# Side-chain swaps in a minibinder against a bacterial 4Fe-4S ferredoxin-type protein

The starting design, an 84-residue minibinder, laid three helices against a bacterial 4Fe-4S ferredoxin-type domain-containing protein, at a site formed mostly of loops and short helices.

Target sequence: MGKVLRDYEVYLVYVDSDRCDSCEECVLMCPTDVFEMPHKAIPVRPQNCLGCLTCTALCKSDAIIITEI

Starting binder sequence: SERLMMRKKAMREAKKAAPEKQKEFVKAIKEVHKKNPDKAKEMRDIDRDMIMSFMDIVKKNGGISKKDAEKVFNDSIEKLRALQ

In silico complex, binder last:
């Protein structure tokens, strides 16, 4: 329970590396720098995610799934 | 840390207040980006400004009304569509 005690949402940020085409749009677009791109997009700072979903809108290969926990 | 938490609260309040407009904004991002892939930086700036506007409203009012949330989303959608 404990929902009243929380001041923030927590998100699982998943990138399907097989689908990712390395276009870098999610790295460029994310307002809180969740992603980095060594080879494929990796959610290196998932705790920063705001749940705004713009990265999912930009990902042409549909590689990104954002789930509120 | 405090700045991130305020951004999270602002986005939570905005989505709660105007969920249909949030969906419309995400759809506009997808549509405009498909036609203008070279404008991703400008689109990021619009998104960031939108989040800042929500933060300012939360700081002033303690929350975000449906009317205020819809106005901010609509202004941001208009800016996105002007990139086309």
């Amino acid at each position: 329970m404990g929902k009243v005690l929380r001041d923030y949402e927590v998100y699982l940020v998943y990138v399907d590396s097989d689908r990712c085409d390395s276009c870098e749009e999610c790295v460029l677009m994310c307002p809180t720098d969740v992603f980095e791109m060594p080879h494929k997009a990796i959610p290196v700072r998932p705790q920063n995610c705001l749940g705004c979903l713009t990265c999912t809108a930009l990902c042409k290969s549909d590689a990104i799934i954002i789930t509120e926990i | 840390s405090e700045r991130l938490m305020m951004r999270k609260k602002a986005m939570r309040e905005a989505k709660k207040a105007a969920p249909e407009k949030q969906k419309e904004f995400v759809k506009a991002i997808k549509e405009v980006h498909k036609k203008n892939p070279d404008k991703a930086k400008e689109m990021r700036d619009i998104d960031r400004d939108m989040i800042m506007s929500f933060m300012d409203i939360v700081k002033k009012n303690g929350g975000i009304s449906k009317k205020d949330a819809e106005k901010v989303f609509n202004d941001s959608i208009e800016k996105l569509r002007a990139l086309q």

Binder helix 1 ran past the target's Tyr8, Glu9 and Tyr11 and the loop bearing Leu50 and Cys52. Helix 2 met target Glu25, Thr54, Ala57 and Leu58, while helix 3 covered target Leu28, Met29 and Pro31. Every structure and binding outcome here was computed, and none was measured. In each round, a script made swaps in the current lead, the best binder up to that point.

## Round 1: p.Arg44Met

Binder Arg44, on helix 3, hydrogen-bonded to the backbone of target Leu28 and rested against Met29. Per the model, binding after p.Arg44Met moved downward relative to the starting design. The variant could not be placed reliably. Methionine's side chain cannot donate a hydrogen bond, which may explain the loss.

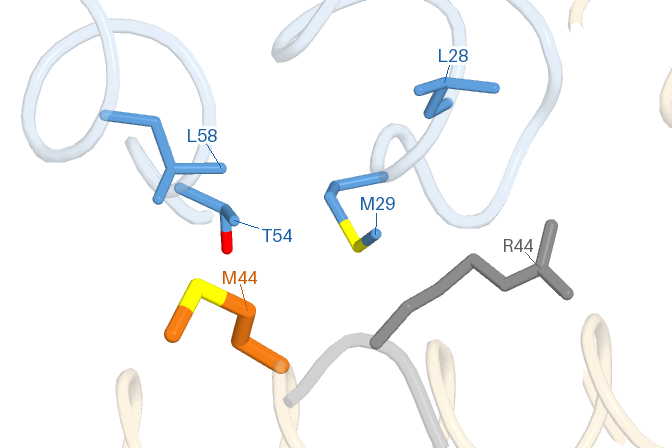
The p.Arg44Met swap, with the old side chain gray, the new one orange, and target Leu28, Met29, Thr54 and Leu58 blue. Dashes in these pictures mark polar contacts in a single prediction; a bond that most other predictions lack is treated as absent in the text.

## Round 2: p.Ala40Glu

Binder Ala40, on helix 3, only grazed target Glu25 and Met29. Predicted affinity for p.Ala40Glu was flagged as down. No dependable binding geometry emerged, but a carboxylate here would plausibly be repelled by target Glu25 and sit poorly beside nonpolar Met29.

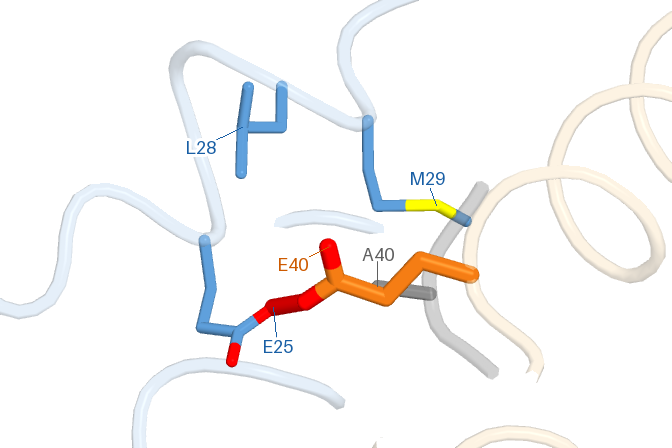
The p.Ala40Glu swap beside target Glu25, Leu28 and Met29.

## Round 3: p.Lys30Tyr

On binder helix 2, Lys30 lay against target Ala57. Introducing p.Lys30Tyr lowered the predicted affinity. The binder's position became uncertain, and the modest original contact did not explain why.

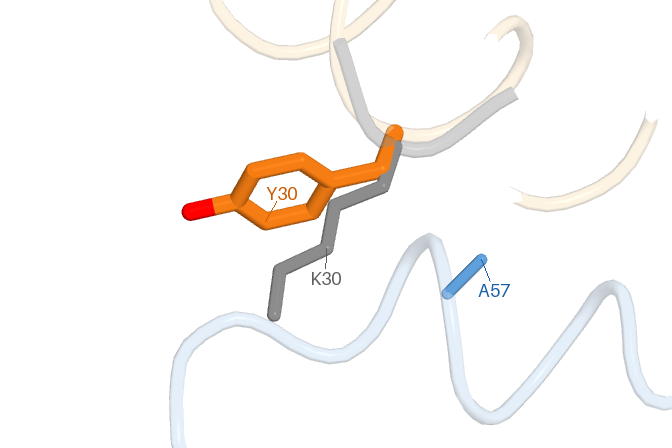
The p.Lys30Tyr swap beside target Ala57.

## Round 4: p.Gln22Met, p.Val26Ala, p.Met43Ala

On binder helix 2, Gln22 hydrogen-bonded to the backbone of target Cys52, and Val26 brushed target Cys52, Leu53 and Ala57. Met43, on helix 3, contacted target Met29. The triple mutant showed diminished binding in the model and had no well-defined placement. It gave up a polar amide and shortened two nonpolar side chains, any of which could have mattered.

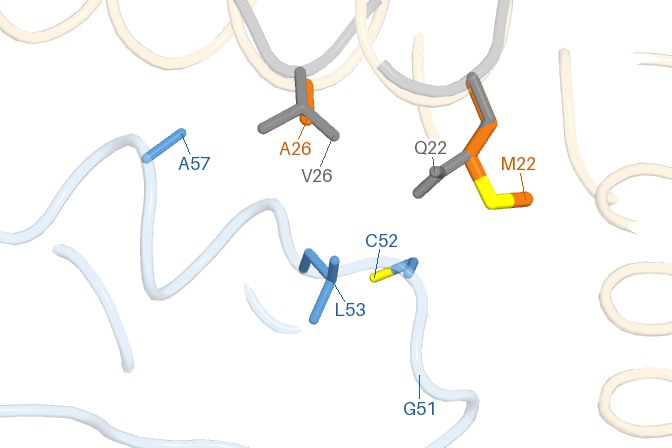
The p.Gln22Met and p.Val26Ala swaps, overlaid on the earlier design's pose, near target Gly51, Cys52, Leu53 and Ala57.

## Round 5: p.Arg7Phe, p.Met43Ile, p.Arg44Ile

Binder Arg7, on helix 1, leaned on target Leu50. Binder Met43 and Arg44 both met target Met29, the arginine also bonding to the target's Leu28 backbone. Modelled binding after these swaps fell below that of the current lead, with no trustworthy contacts to inspect. Losing Arg44 may have contributed, as in round 1.

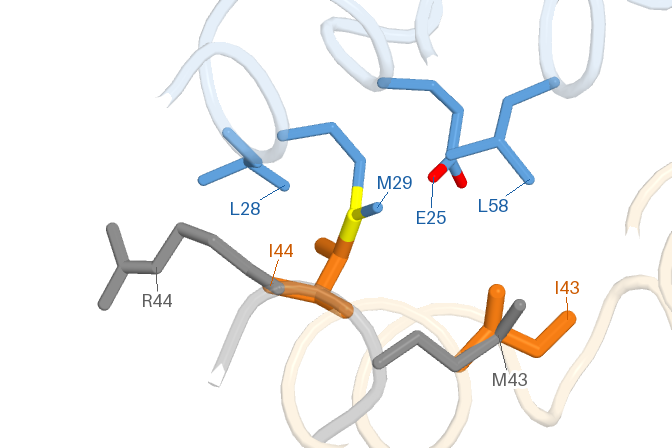
The p.Arg44Ile and p.Met43Ile swaps with target Glu25, Leu28, Met29 and Leu58.

## Round 6: p.Arg7Trp, p.Lys15His, p.Arg44Met

Binder Lys15, on helix 1, hydrogen-bonded to target Tyr11 and the Gly51 backbone. Binder Arg7 touched target Leu50, and binder Arg44 engaged target Leu28 and Met29. The computed affinity of this combination registered a drop, and the docking was unresolved. Since p.Arg44Met was unfavorable alone, the other swaps could not be judged.

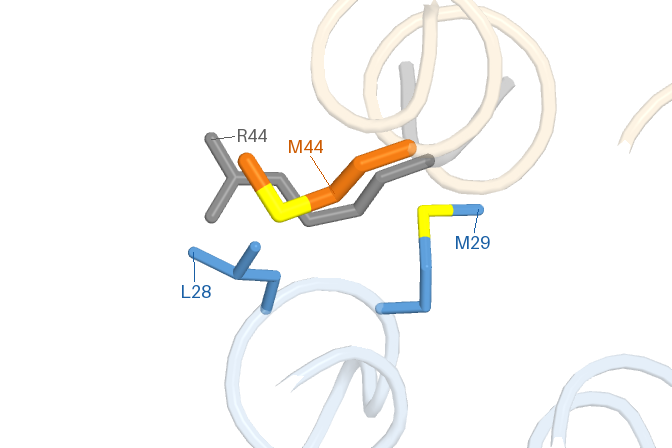
The p.Arg44Met swap against target Leu28 and Met29.

## Round 7: p.Arg12Ile, p.His33Gln, p.Arg44Tyr

Binder Arg12, on helix 1, formed a salt bridge with target Glu9. His33, on helix 2, hydrogen-bonded to target Glu25 and contacted Leu58, while binder Arg44 bonded to the target's Leu28 backbone. Introducing the three swaps reduced the expected affinity. No reliable complex resulted, possibly because removing two positive charges suited this acidic target poorly.

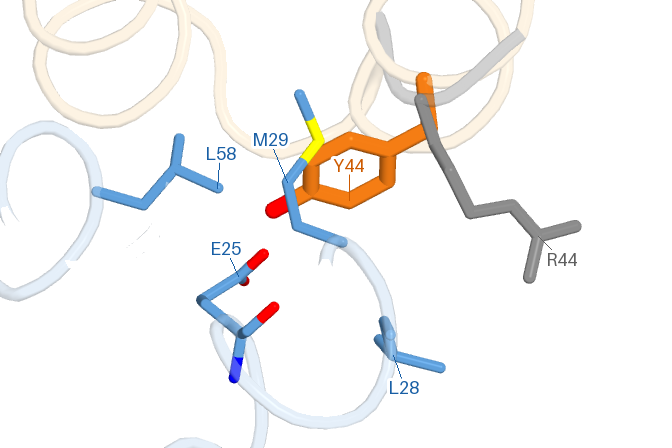
The p.Arg44Tyr swap, superimposed on the earlier design's pose, with target Glu25, Leu28, Met29 and Leu58.

## Round 8: p.Met5Val

Binder Met5, early in helix 1, sat against target Tyr8. In the p.Met5Val mutant, predicted binding was roughly preserved. Valine kept the contact, suggesting that a smaller nonpolar group sufficed beside the aromatic ring. The swap was not carried forward.

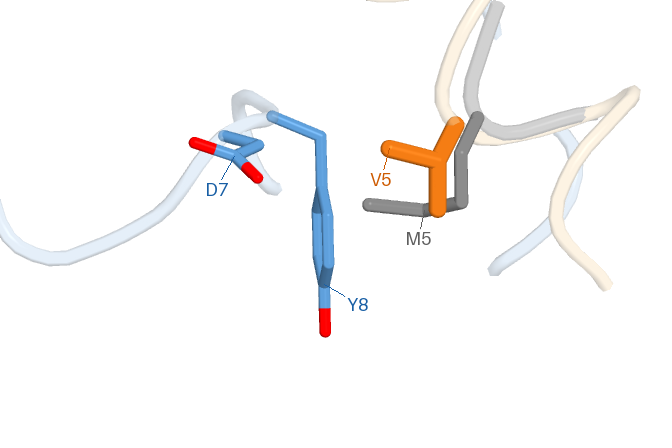
The p.Met5Val swap near target Asp7 and Tyr8.

## Round 9: p.Met43Val

Binder Met43 pressed against target Met29 from helix 3. According to the model, binding moved downward after p.Met43Val, and the variant's placement was uncertain. Short, branched valine probably lacked methionine's reach, and it is also less favorable in a helix.

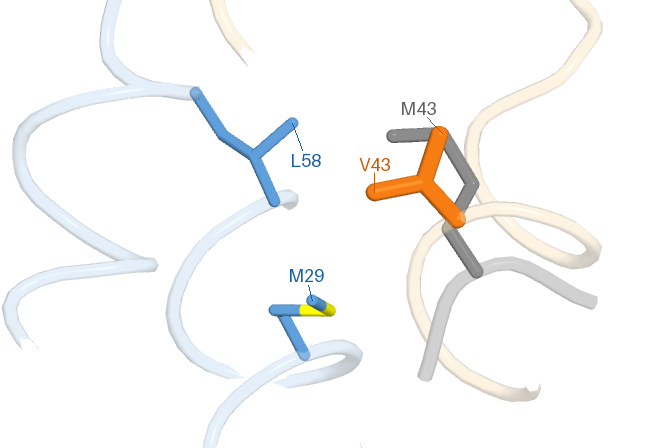
The p.Met43Val swap with target Met29 and Leu58.

## Round 10: p.Lys15Glu, p.Lys30Arg, p.Asp47Gly

Binder Lys15 bonded to target Tyr11 and the Gly51 backbone, and binder Lys30 touched target Ala57. Asp47, on helix 3, contacted target Met29 and hydrogen-bonded to Thr54. This set was flagged for lower predicted affinity and gave no credible pose. Charge reversal near target Glu9 or a helix-loosening glycine could have been responsible, but neither was isolated.

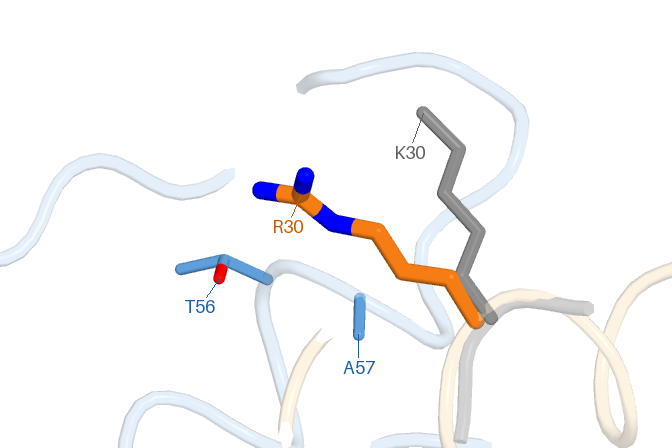
The p.Lys30Arg swap, overlaid on the earlier design's pose, beside target Thr56 and Ala57.

## Round 11: p.Leu4Ser

Binder Leu4, on helix 1, nestled against target Thr32 and Asn48. Introducing p.Leu4Ser lowered the computed affinity, so the starting design remained the current lead. The new contacts could not be established, but small, polar serine presumably covered less of the surface that leucine had buried.

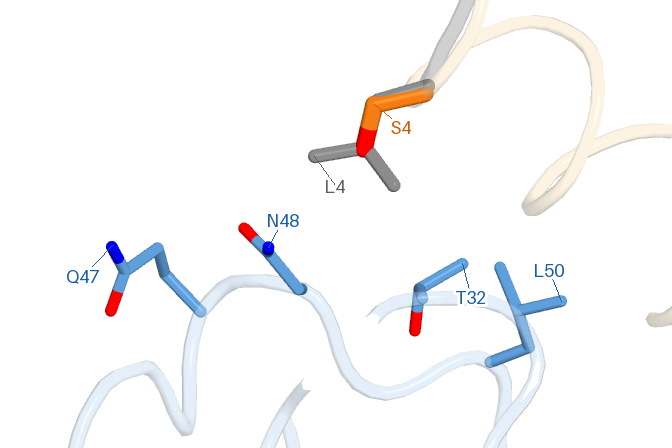
The p.Leu4Ser swap, superimposed on the earlier design's pose, with target Thr32, Gln47, Asn48 and Leu50.

## Round 12: p.Met11Phe

Binder Met11, on helix 1, lay across target Leu50 and Cys52. The p.Met11Phe mutant showed greatly enhanced predicted binding and became the current lead. Phenylalanine touched the same residues, so its broad, rigid ring probably fitted this nonpolar loop surface more fully than flexible methionine had.

Elsewhere, binder Leu4 gained contact with target Gln47, binder Asp47 reached target Pro31, and binder Arg48 hydrogen-bonded to that proline's backbone. Binder Arg7 eased away from target Leu50, while binder Lys8 and Lys15 lost their bonds to the backbones of target Cys49 and Gly51, respectively.

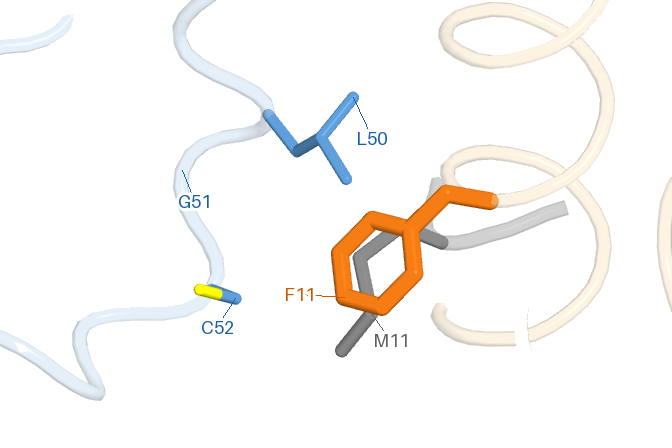
The p.Met11Phe swap against target Leu50, Gly51 and Cys52.

## Round 13: p.Arg7Phe, p.Lys15Ser, p.Met43Val

In the current lead, Arg7 skimmed target Thr32 and Leu50, Lys15 hydrogen-bonded to target Tyr11, and Met43 met target Met29. Modelled binding after these swaps moved sharply downward, leaving no dependable pose. The p.Met43Val swap had already been unfavorable alone, and serine was probably too short to reach target Tyr11, although the effects could not be separated.

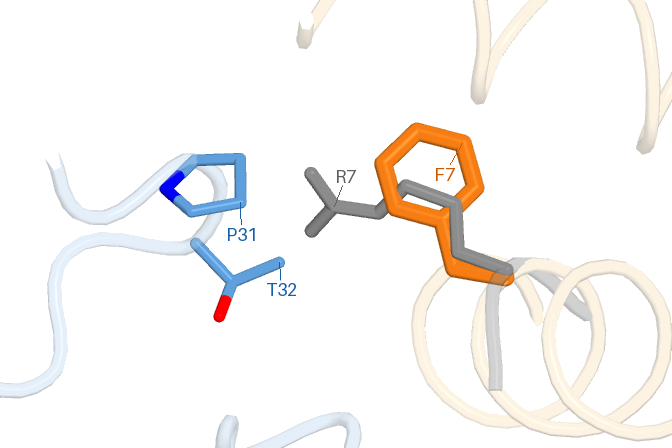
The p.Arg7Phe swap, overlaid on the earlier design's pose, near target Pro31 and Thr32.

## Round 14: p.Lys8Leu

Binder Lys8, on helix 1, ran along target Tyr8 and Leu50 and hydrogen-bonded to the Gln47 backbone. Predicted affinity for p.Lys8Leu registered a steep drop, and the interface was unresolved. Lysine apparently supplied both a hydrocarbon stem for packing and an amine for bonding, whereas leucine could offer only packing.

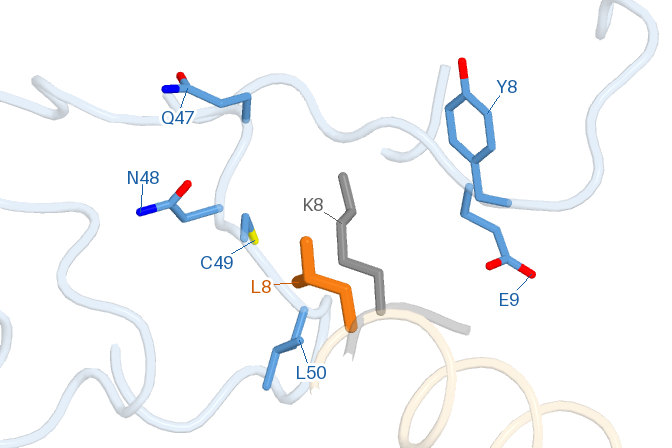
The p.Lys8Leu swap among target Tyr8, Glu9, Gln47, Asn48, Cys49 and Leu50.

## Round 15: p.Phe11Val

Binder Phe11 covered target Leu50 and Cys52. Introducing p.Phe11Val greatly lowered the expected affinity, and Phe11 was retained. The variant could not be positioned with confidence. Together with round 12, this suggested that size and shape mattered here beyond nonpolar character alone.

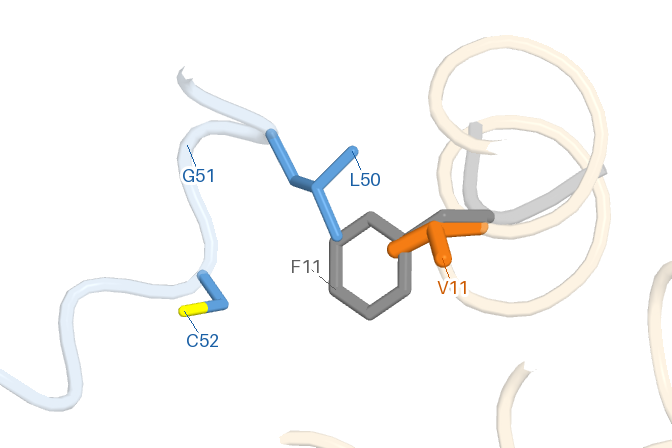
The p.Phe11Val swap, superimposed on the earlier design's pose, with target Leu50, Gly51 and Cys52.

## Round 16: p.Arg7Ala, p.Arg12Lys, p.Ala40Ile

Binder Arg7 made only glancing contact with target Thr32 and Leu50. Binder Arg12 lay against target Asp7 and Glu9, bonding to the former's backbone and salt-bridging the latter. Binder Ala40 now rested on target Leu28. The triple mutant showed enhanced binding in the model and became the current lead, with all three swaps kept.

Binder Ile40 contacted target Glu25, Leu28, Met29 and Leu58. Binder Lys12 bonded to the backbone of target Arg6 and lay along Asp7, Tyr8 and Glu9, while the salt bridge to target Glu9 passed to binder Lys15. Binder Ala7 just grazed target Leu50. Elsewhere, binder Ile29 exchanged target Met29 and Leu58 for Thr54, binder Asp47 gained target Met29, and binder Leu4 lost target Gln47. Isoleucine filling a largely nonpolar patch was a plausible contributor, but no variant isolated it.

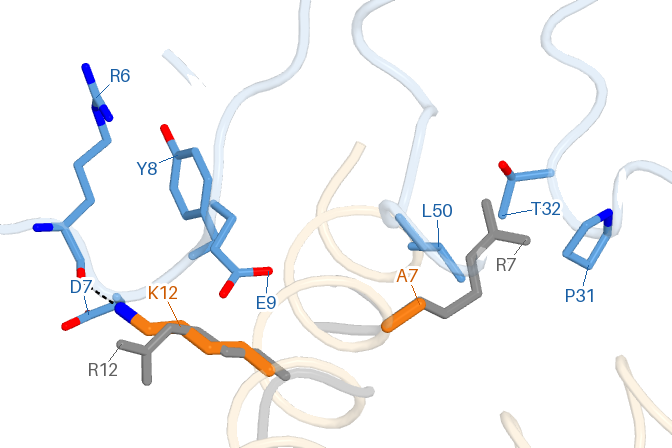
The p.Arg12Lys and p.Arg7Ala swaps with target Arg6, Asp7, Tyr8, Glu9, Pro31, Thr32 and Leu50.

## Round 17: p.Leu4Met, p.Val26Ala, p.Asp47Gln

Binder Leu4 contacted target Thr32 and Asn48, binder Val26 brushed target Cys52, Leu53 and Ala57, and binder Asp47 met target Met29 and Pro31. Per the model, binding after these swaps fell far below that of the current lead. Binder Met4 and Gln47 kept the same partners, while Ala26 no longer reached target Leu53. Binder Lys8 gained a bond to the target's Glu9 backbone, and binder Ile29 regained target Met29 and Leu58. These contacts did not explain so large a decline.

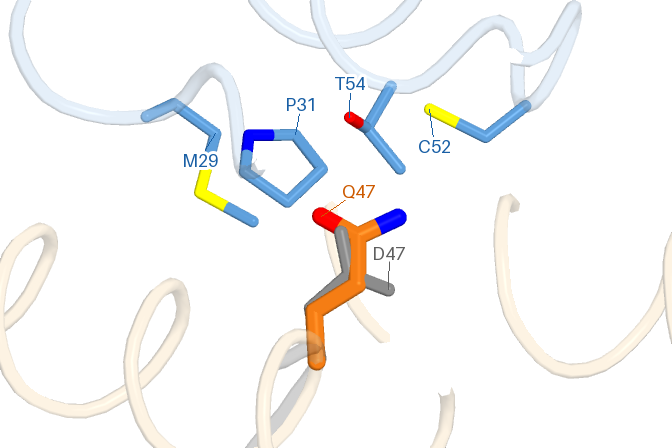
The p.Asp47Gln swap near target Met29, Pro31, Cys52 and Thr54.

## Round 18: p.Ala7Trp, p.Val26Leu, p.Met43Trp

Binder Ala7 lightly touched target Leu50, binder Val26 skirted target Cys52, Leu53 and Ala57, and binder Met43 lay on target Met29. Computed affinity for this set was flagged as sharply down, and the current lead stood.

Binder Trp7 contacted target Pro31 and Thr32, binder Leu26 met target Leu53 and Thr54, and binder Trp43 stayed on target Met29. Binder Arg44 gained a bond to the target's Leu28 backbone. The added bulk may have strained the fit, although the contacts themselves showed no cause.

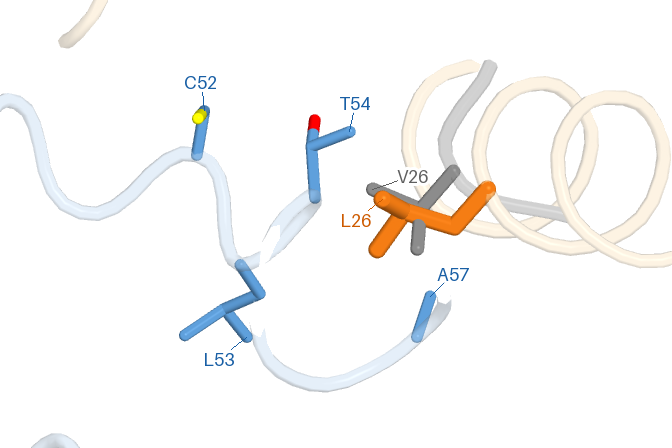
The p.Val26Leu swap beside target Cys52, Leu53, Thr54 and Ala57.

## The best design and what the target favored

The round 16 design ranked best overall. It carried p.Arg7Ala, p.Met11Phe, p.Arg12Lys and p.Ala40Ile, had a confidently modelled interface, and was predicted to bind far better than the start.

Final binder sequence: SERLMMAKKAFKEAKKAAPEKQKEFVKAIKEVHKKNPDKIKEMRDIDRDMIMSFMDIVKKNGGISKKDAEKVFNDSIEKLRALQ

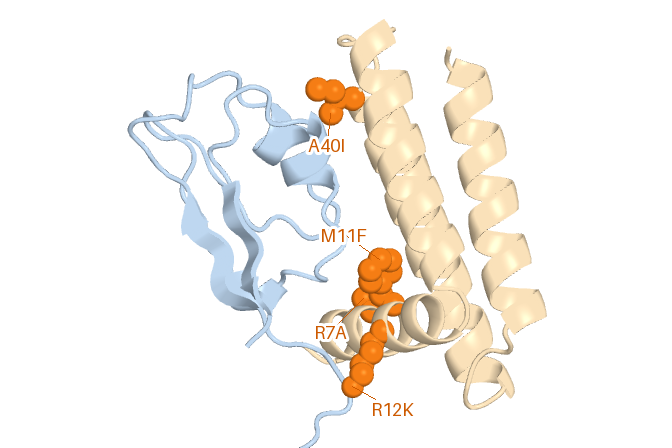
The final complex, with the target pale blue, the binder pale orange, and side chains that differ from the start as orange spheres.

The predictions favored nonpolar coverage of two target patches. Over target Leu50 and Cys52, phenylalanine at binder position 11 was the clearest preference, outranking both methionine and valine. Around target Leu28 and Met29, they favored a long, flexible methionine at binder position 43 and, on combined evidence only, isoleucine at 40. Leucine was preferred to serine at binder position 4, whereas position 5 accepted methionine or valine.

Around these patches, the predictions favored long, positively charged side chains able to bond to the target's backbone or acidic groups. Single swaps supported binder Lys8, which bonded to the target's Gln47 backbone, and binder Arg44, which in the final complex bonded to the target's Cys30 backbone and salt-bridged Asp33. Binder Lys12, Lys15, Gln22, His33 and Arg48 added polar links, and Ile29, Asp47 and Ile51 added packing, though none was tested alone.

The predictions argued against an acid at binder position 40, tyrosine at 30, nonpolar replacements at 8 or 44, and small side chains at 4, 11 or 43. Aromatic residues at position 7 and changes at 26 or 47 appeared only in unfavorable combinations, which warranted caution without establishing their individual effects.